User: What surface of aq_532, an uncharacterized protein from Aquifex aeolicus, does this antibody Fv cover?

Target: SDYLLRAESLFSQLKDANAKEETPYLYGKVKGYYEAIKLYAVEYKEDRIKTLFTLMSKNTKKAVRGAYTEREPLTELITFEPRVYFEEYCDGIMDECFYEKHYEKEKFIELVDYFSLKRRVEFLRNHEGKYCAPFDFGMAEALFNAVSLELMQEKPDEKVLIALREKLEPILVMAEEKLRYAMKKELPCYRNRLSEHIGYWKP

Starting binder: VH: QVTLKESGPTLVKPTQTLTLTCTFSGFSLSTFGMGVAWIRQPPGKALEWLAHIYWDDEKDYYPALKNRLTITKDTSKNQVVLTMTNMDPVDTATYYCARIEGYYDSYGPFDYWGQGTLVTVSS VL: EIVLTQSPDFQSVTPKEKVTITCRASQSIGTYIHWYQQKPDQYPKLLIKYASESISGVPSRFSGSGSGTDFTLTINSLEAEDAATYYCQQSYSWPYTFGQGTKVEIK

The predicted pose of the binder on its target:
Amino acid sequence: SDYLLRAESLFSQLKDANAKEETPYLYGKVKGYYEAIKLYAVEYKEDRIKTLFTLMSKNTKKAVRGAYTEREPLTELITFEPRVYFEEYCDGIMDECFYEKHYEKEKFIELVDYFSLKRRVEFLRNHEGKYCAPFDFGMAEALFNAVSLELMQEKPDEKVLIALREKLEPILVMAEEKLRYAMKKELPCYRNRLSEHIGYWKP
Amino acid sequence: QVTLKESGPTLVKPTQTLTLTCTFSGFSLSTFGMGVAWIRQPPGKALEWLAHIYWDDEKDYYPALKNRLTITKDTSKNQVVLTMTNMDPVDTATYYCARIEGYYDSYGPFDYWGQGTLVTVSS
Amino acid sequence: EIVLTQSPDFQSVTPKEKVTITCRASQSIGTYIHWYQQKPDQYPKLLIKYASESISGVPSRFSGSGSGTDFTLTINSLEAEDAATYYCQQSYSWPYTFGQGTKVEIK
Repeated sequence: SDYLLRAESLFSQLKDANAKEETPYLYGKVKGYYEAIKLYAVEYKEDRIKTLFTLMSKNTKKAVRGAYTEREPLTELITFEPRVYFEEYCDGIMDECFYEKHYEKEKFIELVDYFSLKRRVEFLRNHEGKYCAPFDFGMAEALFNAVSLELMQEKPDEKVLIALREKLEPILVMAEEKLRYAMKKELPCYRNRLSEHIGYWKP
Repeated sequence: QVTLKESGPTLVKPTQTLTLTCTFSGFSLSTFGMGVAWIRQPPGKALEWLAHIYWDDEKDYYPALKNRLTITKDTSKNQVVLTMTNMDPVDTATYYCARIEGYYDSYGPFDYWGQGTLVTVSS
Repeated sequence: EIVLTQSPDFQSVTPKEKVTITCRASQSIGTYIHWYQQKPDQYPKLLIKYASESISGVPSRFSGSGSGTDFTLTINSLEAEDAATYYCQQSYSWPYTFGQGTKVEIK
């Protein structure tokens, strides 16, 4: 498809701009979207490829611009917010009613352990993951966004969800290990940025 | 089926503010990735990009004109509005609105254009 | 800002002959160049995107090539309706810029 070739061209542009060195968080994010696009290309799902390409293109622009302006903002985090409902169960003998909590698409949420993924990505995002593990955090964030987007589909594809999860987990673990080490050793990425961001993040 | 149409005054006096409205159909700026741009063309001269706006309200302006331009959108009306202050005779041009290729691409071309509206700035 | 220089500014060409228009960028822009056709008193129409990618509804006689700094639009066999001004446009870096245009007329 035209989109896979265009995606490859965008990635090459990042290399030309030295984005890996200059904007490593955004570079990682673009790389994560590129990997997700390749997974969808195997399944020939053009509409999902188009959505991921849009995100990849937007982040590529910011990475290239950021390399020029020495700026690297956090970009989109896409979360799936499943509808919650309760099933009532009444015990006629005891004349009591109990409620059981359920989520829409519960099977798929459990398949990828979605709520755990969400908490882990949000932790990195809120605790200097961009500075202490920029490439791994960026890539993990993009793959997490791809998981969220798949869960938002009317009929999520189990094979794609498993493949995305398998790519995401080792990258997420690496980002978490880098952050944990930085926190333990009080590295400048964590210590200096935390001090600089407290007022910024407390509106 | 995608269409865009520019509307607004065709004659403006120097120093006045120009407001142009782009009304479009066949797509929506509520759709993930969509964007609309304004481009102008002085008579007999090359095309000049002015500004663009995306579905998520991200905006960019031609740097030399940034202090004079404001771009906004009304997603429910399928409209994008360009405001340009302190008009001068050198701003006489045909003003076009255009869709940025059907899916958001910061590096994408302009695939559908309006017919354009000639704005003359004269005392 | 990136300057695009087209060549030639003007061509008068016999029908059915090949037309070649070049666009040179002031810096490398990869394949982020697009070509438009603008007939008199009309809005521009997209012909070629990303240097060489075709557009649905555009006749196959139009093709594009190049990467880096040198790009070419080719009309393999000129038809009467192809008399127009042609513009290249880069989307590599803000601000977006257009070439000065190449006017093609039927001899």

Expert: The site is a mostly helical patch, drawn from target residues D2 to D16 and D47 to T69, though the starting binder cannot be placed there reliably. Every structure and binding outcome here comes from computation, not measurement. Numbering runs sequentially along each chain.

User: How would binding shift with heavy-chain Y to S at position 107, plus light-chain G to S at position 30 and S to Y at position 91?

Expert: It would probably not shift. Neither design has a dependable pose, so there are no contacts to interpret. The starting design remains the incumbent, the best so far.

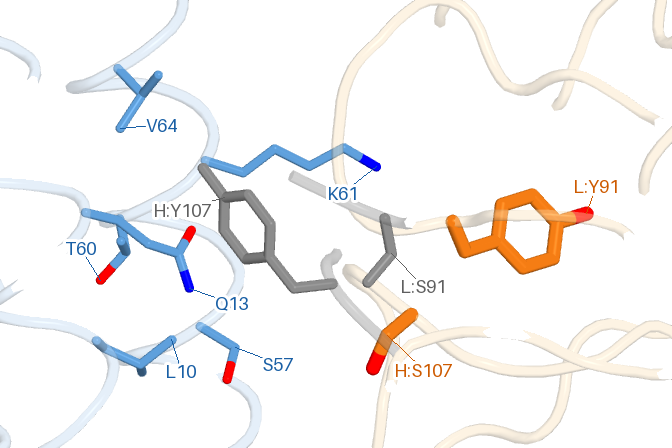
Heavy-chain Y to S at position 107 and light-chain S to Y at position 91 (old side chains gray, new orange), with target Q13, S57 and K61 in blue. Throughout, dashed lines are the polar contacts of just the one model drawn; the discussion ignores those that don't recur across predictions.

User: Would you expect heavy-chain K to E at position 59 to help engagement?

Expert: No, predicted engagement seems unaffected. This CDR-H2 charge reversal leaves the pose uncertain and is not kept.

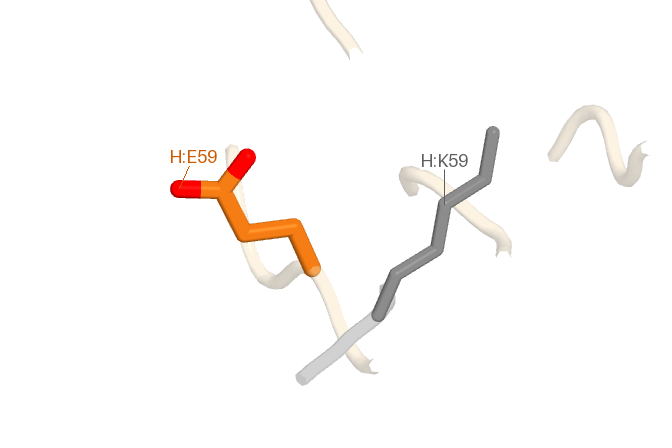
Heavy-chain K to E at position 59, with no target residue close enough to draw.

User: Is affinity expected to increase with heavy-chain E to D at position 58, K to E at position 59 and Y to S at position 107, plus light-chain S to T at position 93?

Expert: Yes, a large increase is expected, and this variant becomes the incumbent. A credible pose emerges, with D58 in CDR-H2 resting against target K58 and K62 and forming salt bridges to target K58 and R65. Heavy-chain E59 and S107 and light-chain T93 only graze the target. An acid among these basic residues plausibly matters most, but the variant does not isolate it.

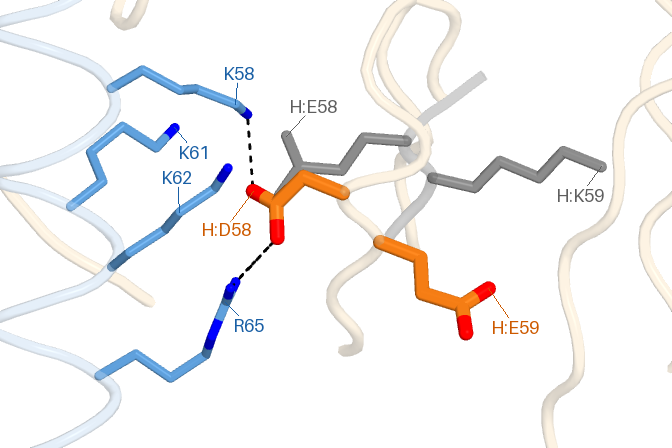
Heavy-chain E to D at position 58 and K to E at position 59, with target K58, K61, K62 and R65.

User: How would binding shift with heavy-chain K to E at position 66?

Expert: It would likely weaken, so the incumbent stays. Neither residue at this framework position holds a target contact, and heavy-chain D56 actually gains a salt bridge to target K58. The contacts do not explain the decline.

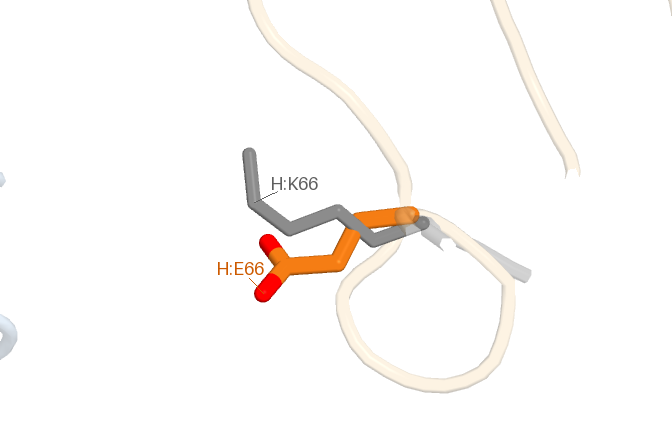
Heavy-chain K to E at position 66, with no target residue within drawing range.

User: Would heavy-chain D to E at position 58 with light-chain T to S at position 93 help engagement?

Expert: No, the pair is predicted to hinder it severely and is dropped. The pose, with its salt bridges from heavy-chain D58, becomes uncertain again. Glutamate keeps the charge, but its extra methylene may misplace the carboxylate. The light-chain reversion, at the edge of target V64, could also contribute.

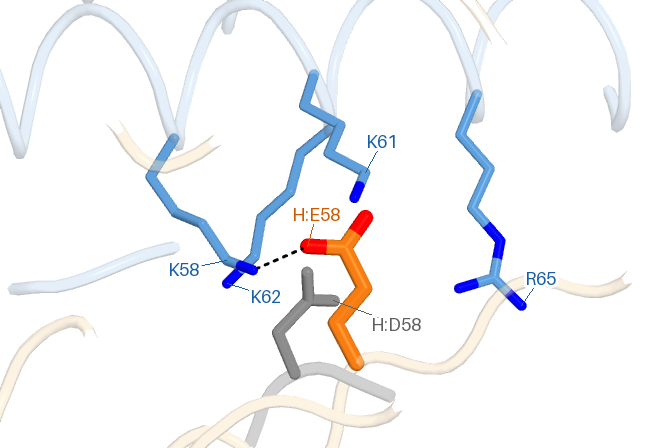
Heavy-chain D to E at position 58, with target K58, K61, K62 and R65.

User: Is affinity expected to increase with heavy-chain M to V at position 34, H to D at position 52 and S to M at position 107, plus light-chain T to N at position 31 and T to S at position 93?

Expert: Yes, an increase is expected, and all five mutations enter the incumbent. Heavy-chain H52 and S107 only brush target K61, whereas D52 forms a salt bridge with it and M107 lies against both it and target Q13. Heavy-chain V34 makes no lasting contact, and light-chain N31 and S93 make marginal ones. Among other gains, heavy-chain D56 pairs with target K58.

Better charge matching and packing around target K61 may explain the result. Since light-chain S93 is tolerated here, the previous loss probably stems from heavy-chain E58.

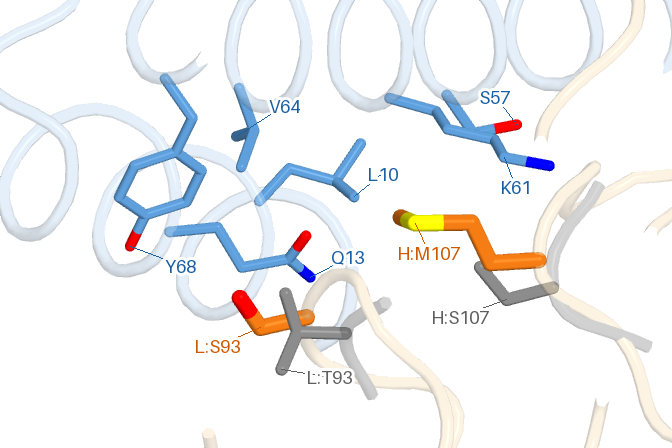
Heavy-chain S to M at position 107 and light-chain T to S at position 93, with target Q13, K61, V64 and Y68.

User: How would binding shift with light-chain S to R at position 28 and W to L at position 94?

Expert: It would probably stay about the same, and the incumbent stands. Light-chain position 28 has no stable contact either way. In CDR-L3, W94 lies against target R65, Y68 and T69, while the smaller leucine meets target K61 instead, apparently an even trade.

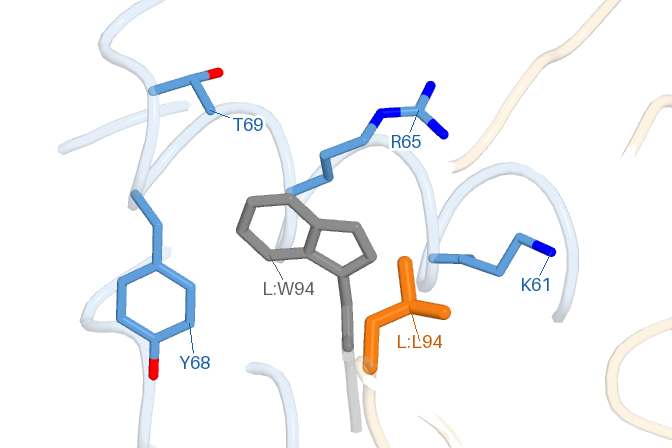
Light-chain W to L at position 94, with target K61, R65, Y68 and T69.

User: Would light-chain W to L at position 94 help by itself?

Expert: No, modelled engagement seems unaffected, so W94 stays. Leucine again shifts the contact to target K61, which gains a hydrogen bond from light-chain Y96 but loses its salt bridge to heavy-chain D52. Neither the large ring nor that bridge appears indispensable.

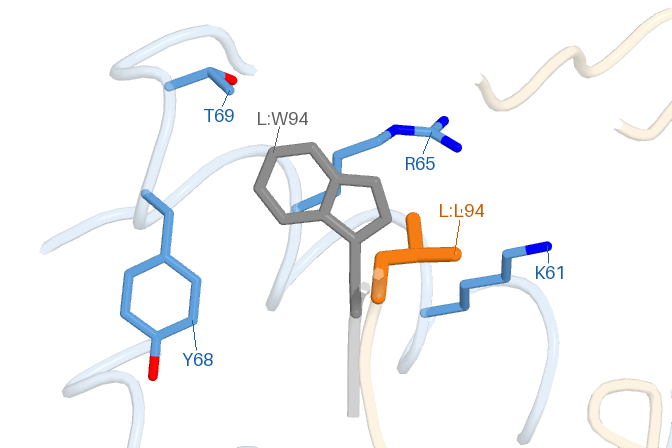
Light-chain W to L at position 94 alone, beside target K61, R65, Y68 and T69.

User: Is affinity expected to increase with heavy-chain S to T at position 106 and light-chain Y to W at position 96?

Expert: No, little change is expected, and neither is kept. In CDR-H3, threonine preserves serine's hydrogen bonds to target S57 and swaps one to the backbone of target T54 for one to that of K58. Either aromatic at light-chain position 96 leans on target K61. Similar chemistry seems to do similar work.

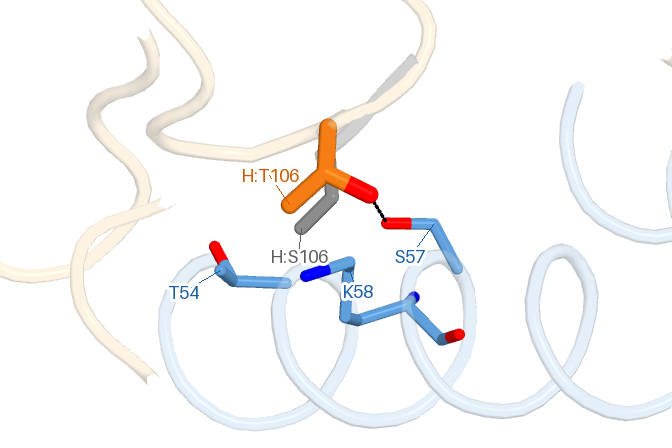
Heavy-chain S to T at position 106, with target T54, S57 and K58.

User: How would binding shift with heavy-chain E to W at position 59 and light-chain Q to R at position 27?

Expert: It would probably hardly move, leaving the incumbent in place. Heavy-chain E59 skims target R65, while W59 sits against target R71 and hydrogen-bonds to it through its own backbone. Light-chain R27 turns a hydrogen bond with target D16 into a salt bridge. Contacts lost by light-chain Y92, W94 and Y96 may cancel these gains.

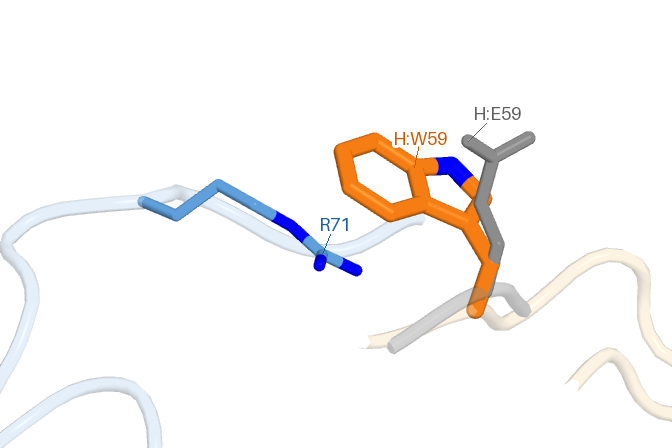
Heavy-chain E to W at position 59, with target R71.

User: Would you expect heavy-chain S to T at position 106 with light-chain S to R at position 28 to help?

Expert: No, predicted engagement is much the same, so neither carries forward. Threonine again keeps the bonds to target S57, and light-chain R28, unlike serine, hydrogen-bonds to target S12 and pairs with D16. However, heavy-chain Y54 and M107 lose contacts with target K61, perhaps offsetting that.

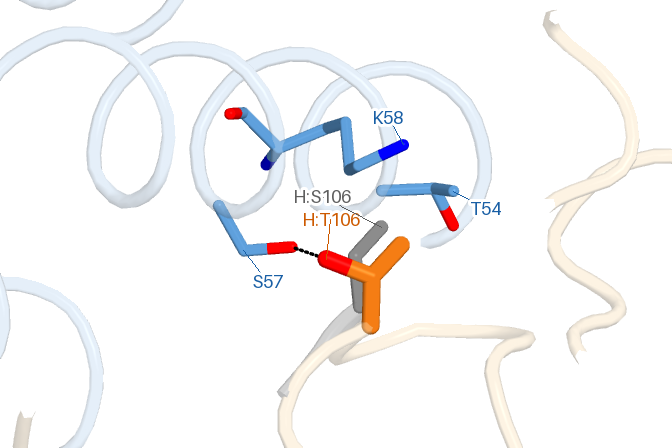
Heavy-chain S to T at position 106, beside target T54, S57 and K58.

User: Is affinity expected to increase with heavy-chain S to A at position 106 and M to Q at position 107?

Expert: Yes, an increase is expected, making this the incumbent. Alanine gives up serine's side-chain hydrogen bonds but keeps its backbone bond to target S57 and its fit against S57 and K58. Glutamine replaces methionine's packing with hydrogen bonds to target Q13 and the backbone of S57. Its amide plausibly suits this polar spot, though the two mutations share the credit.

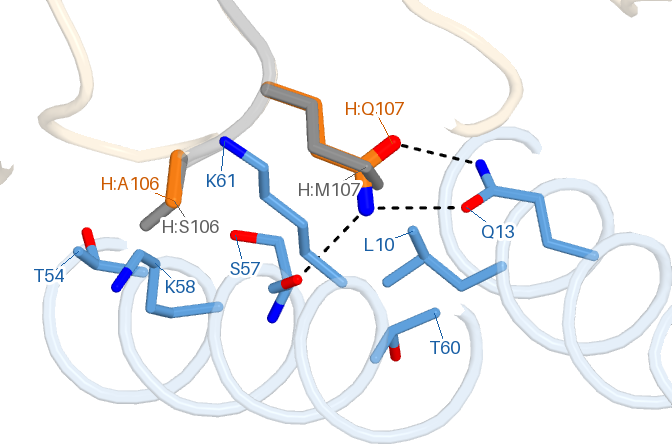
Heavy-chain S to A at position 106 and M to Q at position 107, with target Q13, T54, S57 and K58.

User: How would binding shift with heavy-chain F to W at position 32 and Q to L at position 107, plus light-chain Y to E at position 96?

Expert: It would likely weaken, so the incumbent holds. In CDR-H1, W32 keeps phenylalanine's contacts with target T51, T54 and L55 and adds a hydrogen bond to T54. Light-chain E96 trades packing for a salt bridge with target K61. Heavy-chain L107 touches target L10, S57 and K61 but cannot make glutamine's hydrogen bonds, and heavy-chain Y103 and Y104 lose packing against target K50, R6 and F53. A disturbed CDR-H3 may be responsible, but no single mutation can be blamed.

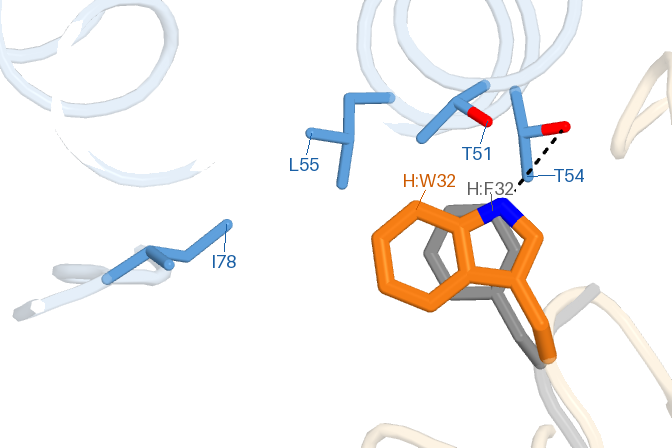
Heavy-chain F to W at position 32, with target T51, T54, L55 and I78.

User: Would heavy-chain D to W at position 58 help engagement?

Expert: No, it is predicted to hinder it greatly and is discarded. Tryptophan still meets target K58 and K62 and reaches R71, but forfeits the salt bridges to K58 and R65. Heavy-chain D56 also ends up near the like-charged target E76, and heavy-chain Y103 and Y104 lose packing. Bulk apparently cannot replace a well-placed charge.

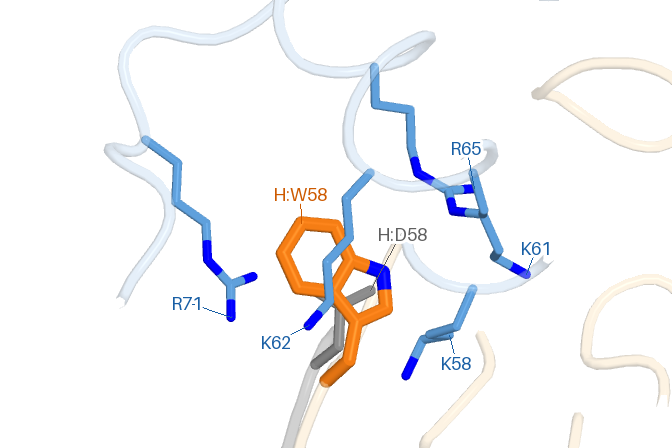
Heavy-chain D to W at position 58, with target K58, K62, R65 and R71.

User: Which design comes out best overall?

Expert: The incumbent carrying heavy-chain V34, D52, D58, E59, A106 and Q107 with light-chain N31, which is predicted to bind far better than the start.

Final binder: VH: QVTLKESGPTLVKPTQTLTLTCTFSGFSLSTFGVGVAWIRQPPGKALEWLADIYWDDDEDYYPALKNRLTITKDTSKNQVVLTMTNMDPVDTATYYCARIEGYYDAQGPFDYWGQGTLVTVSS VL: EIVLTQSPDFQSVTPKEKVTITCRASQSIGNYIHWYQQKPDQYPKLLIKYASESISGVPSRFSGSGSGTDFTLTINSLEAEDAATYYCQQSYSWPYTFGQGTKVEIK

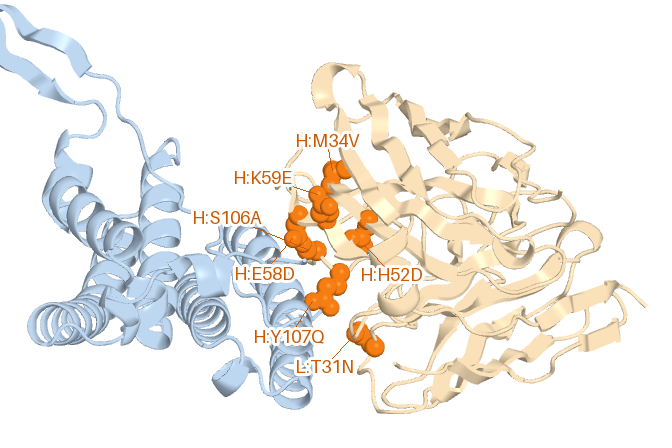
The final complex, with the target pale blue, the binder pale orange and side chains that differ from the start as orange spheres.

User: What does this target want from a binder?

Expert: The predictions favor an acidic CDR-H2, with heavy-chain D52, D56, D58 and D60 facing target K58, K61, K62 and R65. The evidence is strongest for the short acid at heavy-chain position 58.

In CDR-H3 they favor a small residue at position 106 together with a hydrogen-bonding glutamine at 107. Heavy-chain F32, Y54, W55, Y103 and Y104 and light-chain Y92 supply aromatic packing, while heavy-chain D105 and light-chain E53 pair with target R6, although none of these is varied alone. Light-chain position 94 accepts tryptophan or leucine.

The predictions argue against tryptophan, and probably glutamate, at heavy-chain position 58, against glutamate at heavy-chain position 66, and against combinations that loosen the CDR-H3 tyrosines. Variants adding salt bridges to target D16 bring no net predicted gain, so weigh each new contact against what is lost elsewhere.